The target is a TetR family transcription regulator from Bacillaceae.

Target sequence: MPKQTFFNLNDDKKNKLVEAAREEFSRVSLYEASIANILKRAEIPRGSFYQYFRDKEDAFFYLLNEHAEERHKNFIENLKAFNGDLFQAMTEVYKTVFQFSRENGNSNFIRNVLMNMNYKIEHAFTKNLTKQNIEHRFHDIYQLVDMEALHVSNEKEFYHLMQILIAVTFHNLVHCVSNEFSETESLDKYISELSLLKKGLVK

Starting nanobody, numbered sequentially rather than by an antibody scheme: EVQLVESGGGLVQPGRSLTLSCAASGFIFRKFTMGWYRQAPGKQRELVAAISNKGGYIADSVKGRFTISRDNAKNSIYLQMNSLRPEDTALYYCAAYDSDTFYEYWGQGTQVTVSS

Computed backbone of the complex, before any changes:
């Protein structure tokens, strides 16, 4: 979690620091990222980084969580637009994340995250989220999904369904971006897998 | 073949109204969710409104000013845009979504420009 001093920054200084961090994490993996390069790009004094972040992981997961919040917002909008159709809403999120991974050519934060993703980074990201934040996102989704259309009996079963969908979605994004699939190839593969799940999970 | 043809865009002054139309062909219109999206220069495409046989949705950014309707006999959807603002300037796209196959279809777009 970023320190309170980060949240107290005025918008100009905060945006400059966030942009500098994003550029560094777009250039190289989290492991290879340099605090010195972030400071140089942000044009701030040495030692100032640690006033705002505990370490470079803290800054990295702040940026990743910002994208996760935007994707959650978009997912909620899609659930509303598609009258609680979980599978259609997931497909729209997949398209959106895949499209973001292809923006700005080689200098792209989301693409770099997906190309360097492993279970250690995923575990560390989960460790940086608050339990209340995760529960809030799940509850928002549960309230909007058309449960009557699903072969799910209760909230616990729905939680496991969501975990399956998240795992399939994440795997496809990592795999297809890392192996340079076209959008058409990636979407066809993802839709084929979701269609199989849909046969078992939708009444 | 699925075809979506948008119309009704143009240049208008702030505070005025426009109605966009989207005529659809090549599919069973009643079974699809239809939507309006917009994309301003340098911005991401955003959902504005959607409508299915189960109901309609209007995005928070335009709620109270825009409404969506459909006419199954004419295979058309409409976006009524009232109290237009310069921020509503964008290319507006019609889209159709097939929930059975997950395929989406897009029109070519119609330009809406709100300026003095």
């Amino acid at each position: 979690m970023p320190k309170q001093t980060f949240f107290n920054l005025n918008d100009d200084k905060k945006n400059k620091l966030v942009e500098a961090a994003r550029e560094e994490f777009s250039r190289v993996s989290l492991y290879e990222a340099s605090i010195a390069n972030i400071l140089k790009r942000a044009e701030i004094p040495r030692g100032s980084f640690y006033q705002y972040f505990r370490d470079k992981e803290d800054a990295f997961f702040y940026l990743l969580n910002e994208h996760a919040e935007e994707r959650h917002k978009n997912f909620i909008e899609n659930l509303k637009a598609f009258n609680g159709d979980l599978f259609q809403a997931m497909t729209e999120v997949y398209k959106t994340v895949f499209q973001f991974s292809r923006e700005n050519g080689n200098s792209n934060f989301i693409r770099n995250v997906l190309m360097n993703m492993n279970y250690k980074i995923e575990h560390a990201f989960t460790k940086n989220l608050t339990k209340q934040n995760i529960e809030h996102r799940f509850h928002d989704i549960y309230q909007l999904v058309d449960m009557e259309a699903l072969h799910v009996s209760n909230e616990k079963e729905f939680y496991h369904l969501m975990q399956i969908l998240i795992a399939v979605t994440f795997h496809n994004l990592v795999h297809c971006v890392s192996n340079e699939f076209s959008e058409t190839e990636s979407l066809d593969k993802y839709i084929s897998e979701l269609s199989l799940l849909k046969k078992g999970l939708v009444k | 073949e699925v075809q979506l043809v948008e119309s009704g865009g143009g240049l208008v002054q702030p505070g005025r109204s426009l109605t966009l139309s989207c005529a659809a062909s090549g599919f069973i219109f009643r079974k699809f969710t239809m939507g309006w999206y917009r994309q301003a220069p340098g911005k991401q495409r955003e959902l504005v409104a959607a409508i299915s046989n189960k109901g309609g949705y209007i995005a928070d950014s335009v709620k109270g000013r825009f409404t969506i309707s459909r006419d199954n006999a004419k295979n058309s959807i409409y976006l009524q845009m009232n109290s237009l603002r310069p921020e509503d300037t964008a290319l507006y796209y019609c889209a159709a979504y097939d929930s059975d196959t997950f395929y989406e279809y897009w029109g070519q777009g119609t330009q809406v420009t709100v300026s003095s």

Every structure here, and every gain, loss or tie, is computed rather than measured.

In the binder's CDR3, Tyr97 rests against target Phe82, while Glu104 forms a salt bridge with target Lys95 but lies near the like-charged Glu92. Would editing Tyr97 to Gln and Glu104 to Gln be worthwhile?

Prediction: No, computed binding declines, and the starting design remains the parent, the best so far on which edits are made. The mutant cannot be placed confidently on the target, and either edit could be responsible.

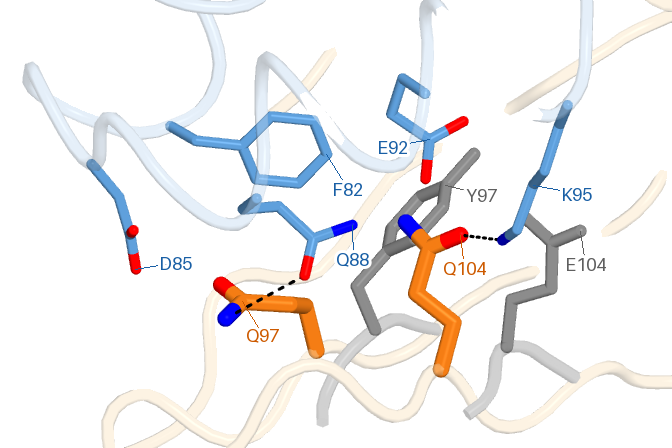
Tyr97 to Gln and Glu104 to Gln near target Phe82, Glu92 and Lys95, with old side chains gray, new ones orange and target residues blue. Dashes in these pictures mark polar contacts in a single prediction; the discussion ignores those that don't recur across predictions.

The binder's Phe102, in CDR3, nestles among target Phe87, Gln88, Ile191, Leu194 and Lys198. Does Phe102 to Glu weaken predicted binding?

Prediction: Yes, greatly, and no reliable arrangement emerges. The likely reason is that a carboxylate gives up its water poorly and is ill suited to this largely nonpolar pocket.

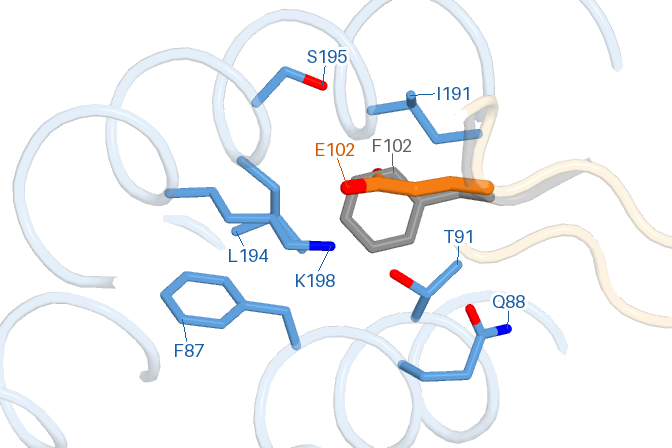
Phe102 to Glu, overlaid on the parent's pose, among target Phe87, Ile191 and Leu194.

Asp100, in the binder's CDR3, only grazes target Lys198. Can Asp100 to Ala be regarded as beneficial?

Prediction: No, it is detrimental, and the binder's placement becomes uncertain. So slight a contact explains little, though the acid may attract the lysine from a distance or support the loop's shape.

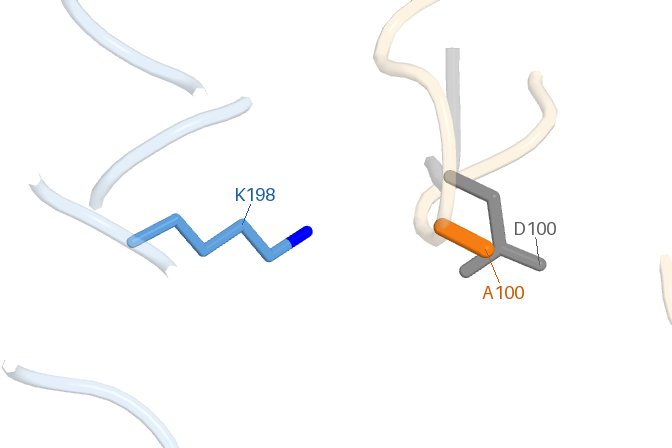
Asp100 to Ala beside target Lys198.

The parent still has Tyr97 against target Phe82, and Glu104 near target Lys95 and Glu92. Do Tyr97 to Asn and Glu104 to Ser reduce modelled affinity?

Prediction: No, they raise it greatly, and this mutant becomes the parent. Asn97 keeps the contact with Phe82, and Ser104 hydrogen-bonds to Lys95. Serine plausibly holds the lysine without repelling Glu92. The glutamine pair also removes the charge yet fares poorly, so shorter side chains may matter too, though neither edit is tested alone.

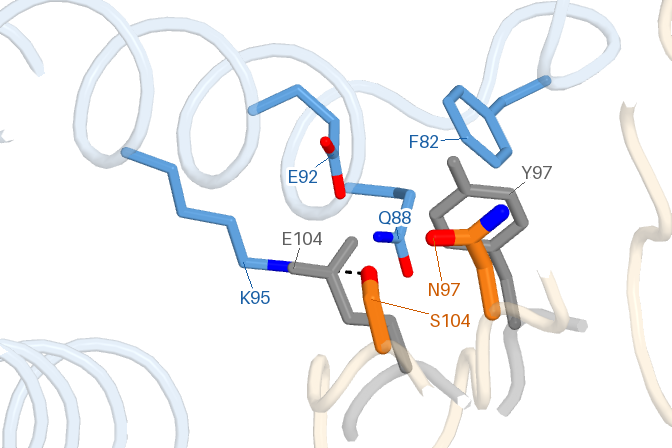
Tyr97 to Asn and Glu104 to Ser near target Phe82, Glu92 and Lys95.

The binder's Asp98, in CDR3, makes only glancing contact with target Gln88. Does Asp98 to Ile make a better or a worse binder?

Prediction: A far worse one, with no dependable pose. The contacts do not explain this; perhaps a branched, nonpolar residue disturbs the loop.

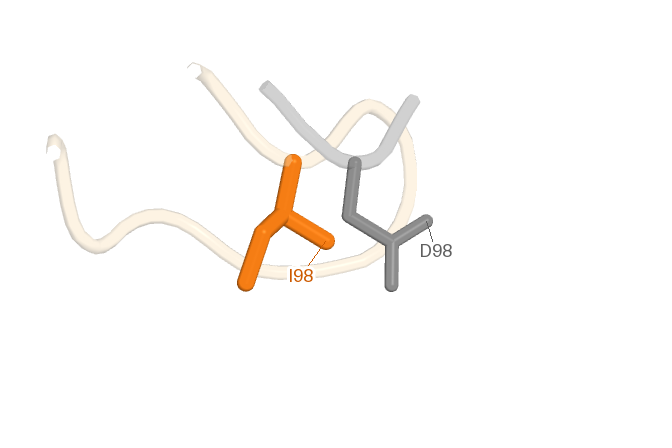
Asp98 to Ile, with no target residue near enough to draw.

On the binder, Thr33 in CDR1 touches target Phe82, Lys54 in CDR2 lies against target Asn83, and the backbone of Ser99 in CDR3 hydrogen-bonds to target Lys198. Is the combination of Thr33 to Trp, Lys54 to Gln and Ser99 to Tyr harmful or helpful?

Prediction: Very harmful, apparently. The complex is no longer well defined. Two large rings replacing small side chains may crowd the interface, but the three effects cannot be separated.

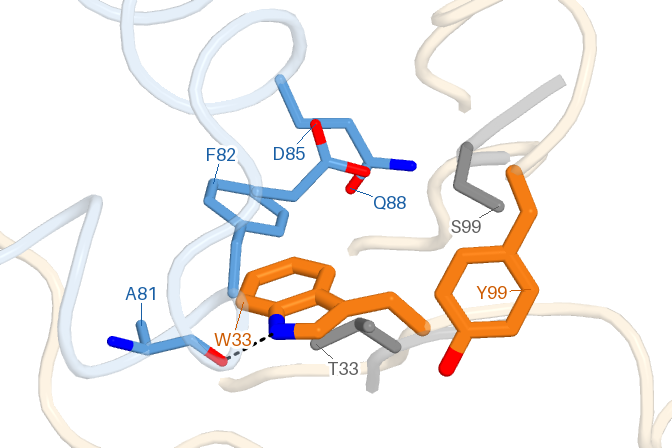
Thr33 to Trp and Ser99 to Tyr near target Ala81, Phe82, Asp85 and Gln88.

Ser52, in the binder's CDR2, hydrogen-bonds to target Asn83. If Ser52 to His were adopted, would it be worth keeping?

Prediction: No, binding is expected to decline. His52 leans on Asn83 without the hydrogen bond, which seems a poor exchange in this parent.

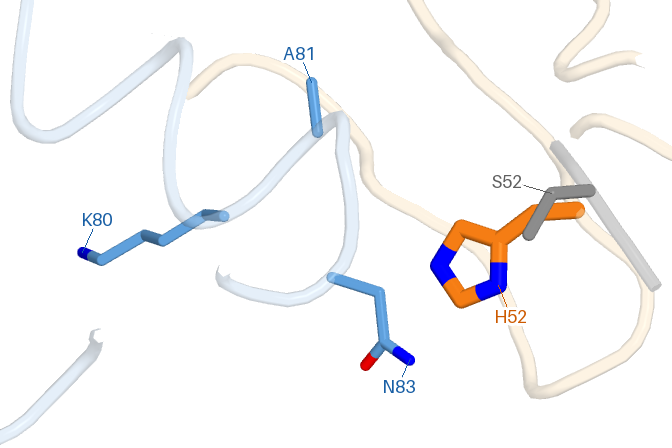
Ser52 to His beside target Lys80, Ala81 and Asn83.

The binder's Lys31 in CDR1 has no steady partner, and its Lys54 touches target Asn83. Its Tyr103 in CDR3 covers target Leu187 and Ile191 and hydrogen-bonds to Asp188. Do Lys31 to Asp, Lys54 to Asp and Tyr103 to Pro make a weaker binder in the model?

Prediction: Yes, a much weaker one, whose position is unresolved. Proline cannot reproduce the tyrosine's contacts and may bend the loop, while the two charge reversals could add to the cost.

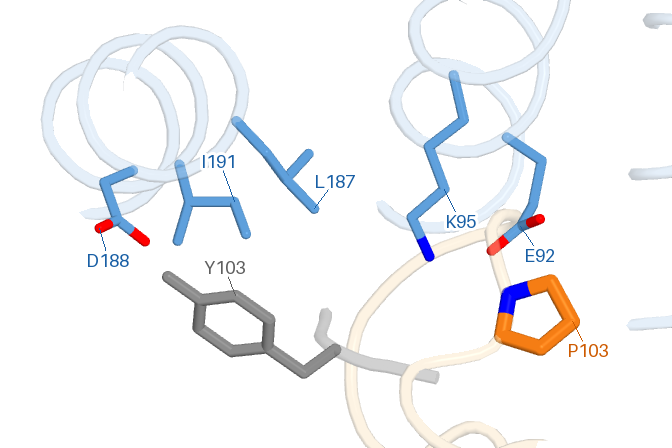
Tyr103 to Pro, overlaid on the parent's pose, near target Leu187, Asp188 and Ile191.

Tyr57, in the binder's CDR2, lies along target Glu77, Lys80 and Ala81 and hydrogen-bonds to Glu77. Binder Phe102 fills its pocket, here including target Thr91, with a backbone hydrogen bond to target Lys95. Can Tyr57 to Met with Phe102 to Trp be considered beneficial?

Prediction: No, the pair is inconsequential, and the parent stays. Met57 keeps the packing but loses the hydrogen bond, while Trp102 additionally reaches target Leu194 and Ser195. Both sites may accept another sizeable hydrophobic residue, or a gain may offset a loss.

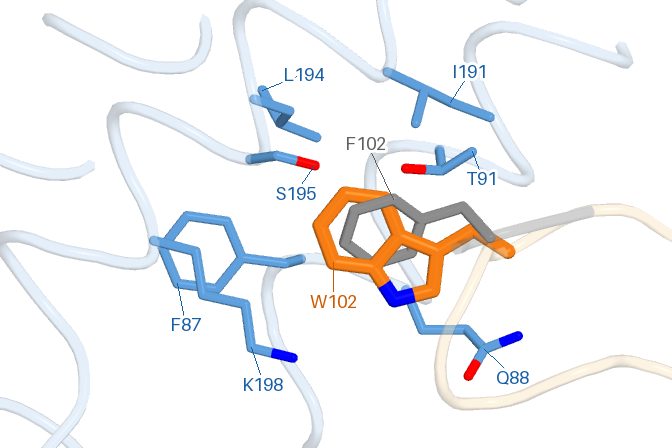
Phe102 to Trp among target Phe87, Ile191, Leu194 and Ser195.

The parent thus retains Tyr57 along target Glu77, Lys80 and Ala81. Does Tyr57 to Lys reduce the expected affinity?

Prediction: Yes, sharply, and no convincing pose remains. Although lysine could in principle pair with Glu77, it probably offers too little nonpolar surface and brings a positive charge close to Lys80.

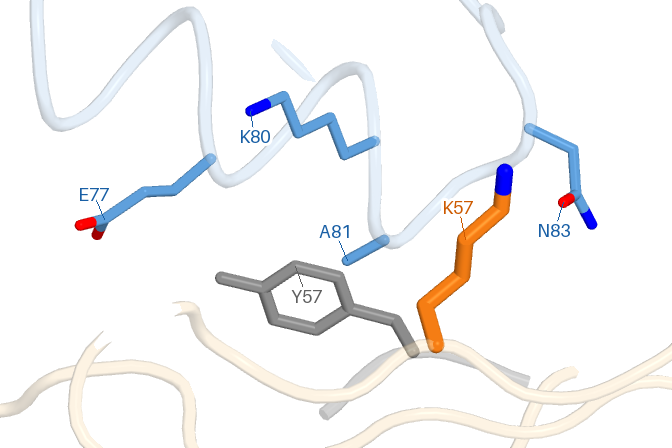
Tyr57 to Lys near target Glu77, Lys80 and Ala81.

Binder Phe102 sits against target Phe87, Ile191 and their neighbours, and binder Ser104 hydrogen-bonds to target Lys95. Would you judge Phe102 to Ile with Ser104 to Trp a better or a worse binder?

Prediction: A much worse one, which cannot be positioned with confidence. Tryptophan may be too bulky for the serine's place, or isoleucine, branched near the backbone, may fit the pocket badly.

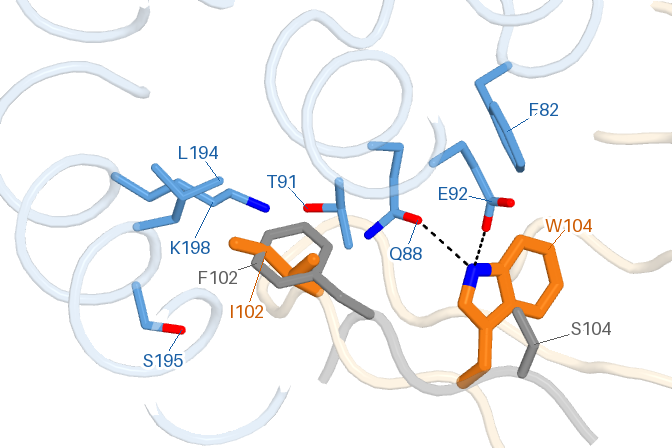
Phe102 to Ile and Ser104 to Trp near target Gln88, Thr91, Glu92 and Leu194.

In the binder's CDR3, Thr101 just brushes target Ile191, next to the pocket occupied by Phe102. Is Thr101 to Phe with Phe102 to Glu harmful or helpful?

Prediction: Strongly harmful, it appears, with no trustworthy placement. This agrees with the result for Glu102 alone and suggests that a ring next door cannot make up for a charge in the pocket.

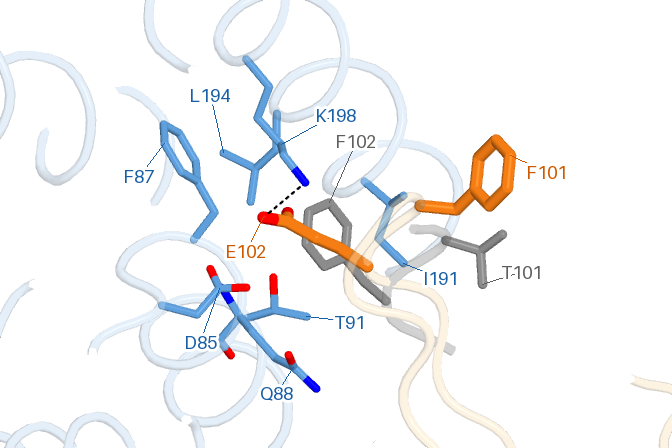
Thr101 to Phe and Phe102 to Glu near target Phe87, Ile191 and Lys198.

The ring of binder Phe102 meets target Phe87, Gln88, Thr91, Ile191 and Lys198. Would Phe102 to Tyr be worth keeping?

Prediction: Yes, computed binding improves, and this mutant becomes the parent. Tyr102 preserves the packing and the backbone bond to target Lys95, and adds a hydrogen bond to Lys198. Its hydroxyl probably supplies a polar partner without the cost of burying a charge.

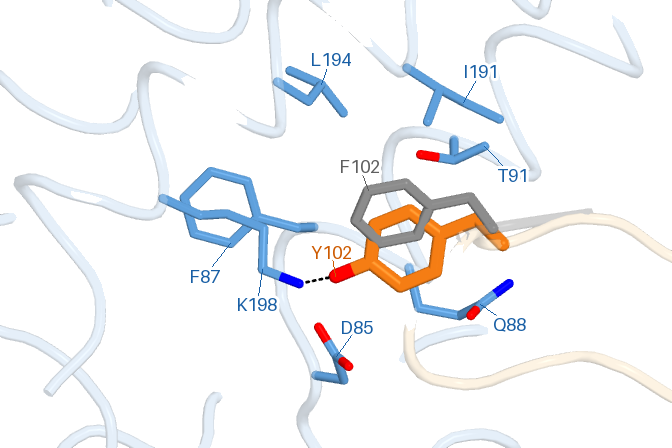
Phe102 to Tyr among target Phe87, Gln88, Ile191 and Lys198.

In the binder, Asn97 touches target Phe82, Tyr102 occupies the pocket, and Tyr103 contacts target Ile191 and hydrogen-bonds to Asp188. Do Asn97 to His, Tyr102 to Leu and Tyr103 to Arg weaken modelled binding?

Prediction: No, they strengthen it, and all three are carried forward. His97 stays against Phe82. Leu102 gives up the hydrogen bonds to target Lys95 and Lys198 and the Thr91 contact, but reaches Leu194. Arg103 forms a salt bridge with Asp188. Elsewhere, binder Lys54 regains a salt bridge with target Asp146, and binder Ser99 its backbone bond to Lys198. The charge pairs may outweigh the losses, though no single edit can be credited.

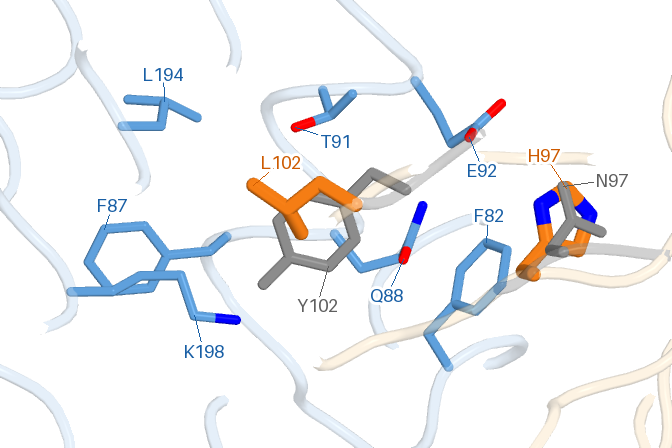
Asn97 to His and Tyr102 to Leu near target Phe82, Phe87, Leu194 and Lys198.

In the binder's CDR2, Ala50 sits against target Ala81, and Tyr57 against Lys80 and Ala81. Can Ala50 to Phe with Tyr57 to Lys be regarded as beneficial?

Prediction: No, the pair is severely detrimental and leaves the pose in doubt. Lys57 alone is costly in an earlier parent, so any further crowding by Phe50 is conjecture.

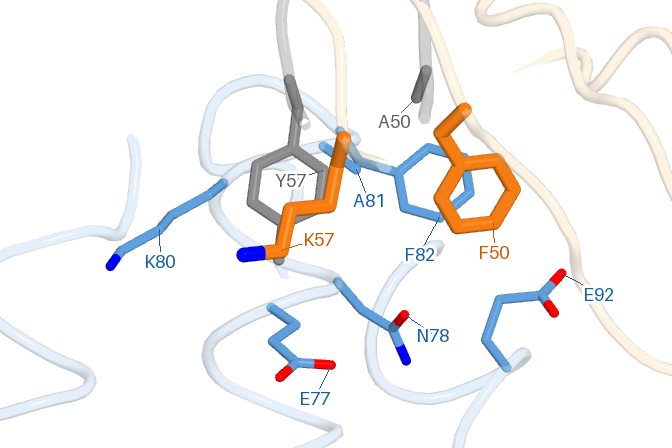
Ala50 to Phe and Tyr57 to Lys near target Glu77, Lys80, Ala81 and Phe82.

Binder Ser52 still hydrogen-bonds to target Asn83. With CDR3 now altered, does Ser52 to His reduce predicted affinity?

Prediction: No, it leaves it about as is, and the parent keeps serine. His52 again trades the hydrogen bond for packing, and the salt bridge from binder Lys54 to target Asp146 disappears. The contacts do not explain why this parent tolerates the edit better.

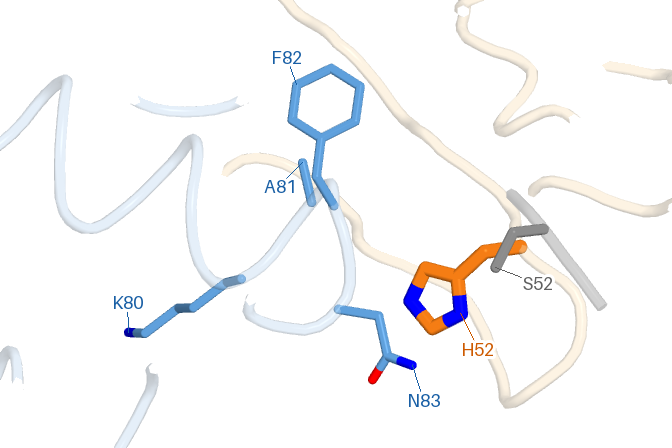
Ser52 to His beside target Lys80, Ala81, Phe82 and Asn83.

Binder Ser99 holds target Lys198 through a backbone hydrogen bond. Does Ser99 to Ala give a better or a worse binder?

Prediction: Neither; it stays comparable, and the edit is not kept. Ala99 makes the same bond, presumably because that bond needs no side-chain hydroxyl.

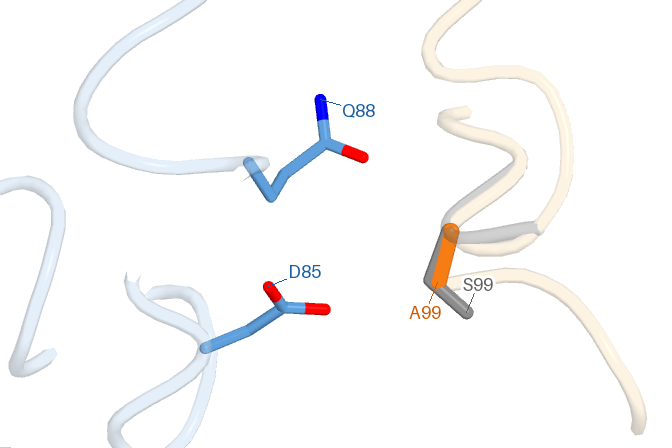
Ser99 to Ala near target Asp85 and Gln88.

The best design overall carries Tyr97 to His, Phe102 to Leu, Tyr103 to Arg and Glu104 to Ser. It has a confidently modelled interface and is predicted to bind far better than the start.

Final sequence: EVQLVESGGGLVQPGRSLTLSCAASGFIFRKFTMGWYRQAPGKQRELVAAISNKGGYIADSVKGRFTISRDNAKNSIYLQMNSLRPEDTALYYCAAHDSDTLRSYWGQGTQVTVSS

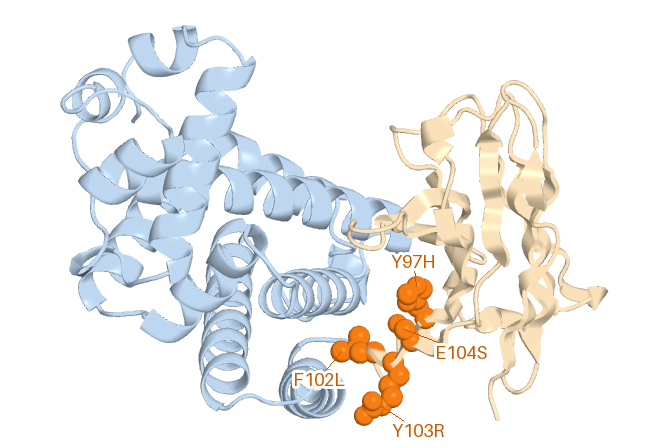
The whole final complex, with the target pale blue, the binder pale orange and side chains that differ from the start as orange spheres.

Against this target, the predictions favor an uncharged, largely hydrophobic side chain at binder position 102, in the pocket around target Phe87, Ile191 and Leu194. Tyr improves on Phe there, and Leu serves in the best combination. That combination also places binder His97 on target Phe82, Arg103 opposite target Asp188, and a small, neutral Ser104 beside target Lys95. In the binder's other loops, the favored design keeps Thr33 and Ala50 small against target Phe82 and Ala81, Ser52 bonded to target Asn83, Lys54 paired with target Asp146, and the broad face of Tyr57 over target Lys80 and Ala81.

The predictions disfavor Glu at binder position 102, Lys at 57, and the nonpolar replacements tried for Asp98 and Asp100, however little those acids touch the target. Large rings at 33, 50, 99, 101 or 104 and proline at 103 also call for caution, although each appears only alongside other edits.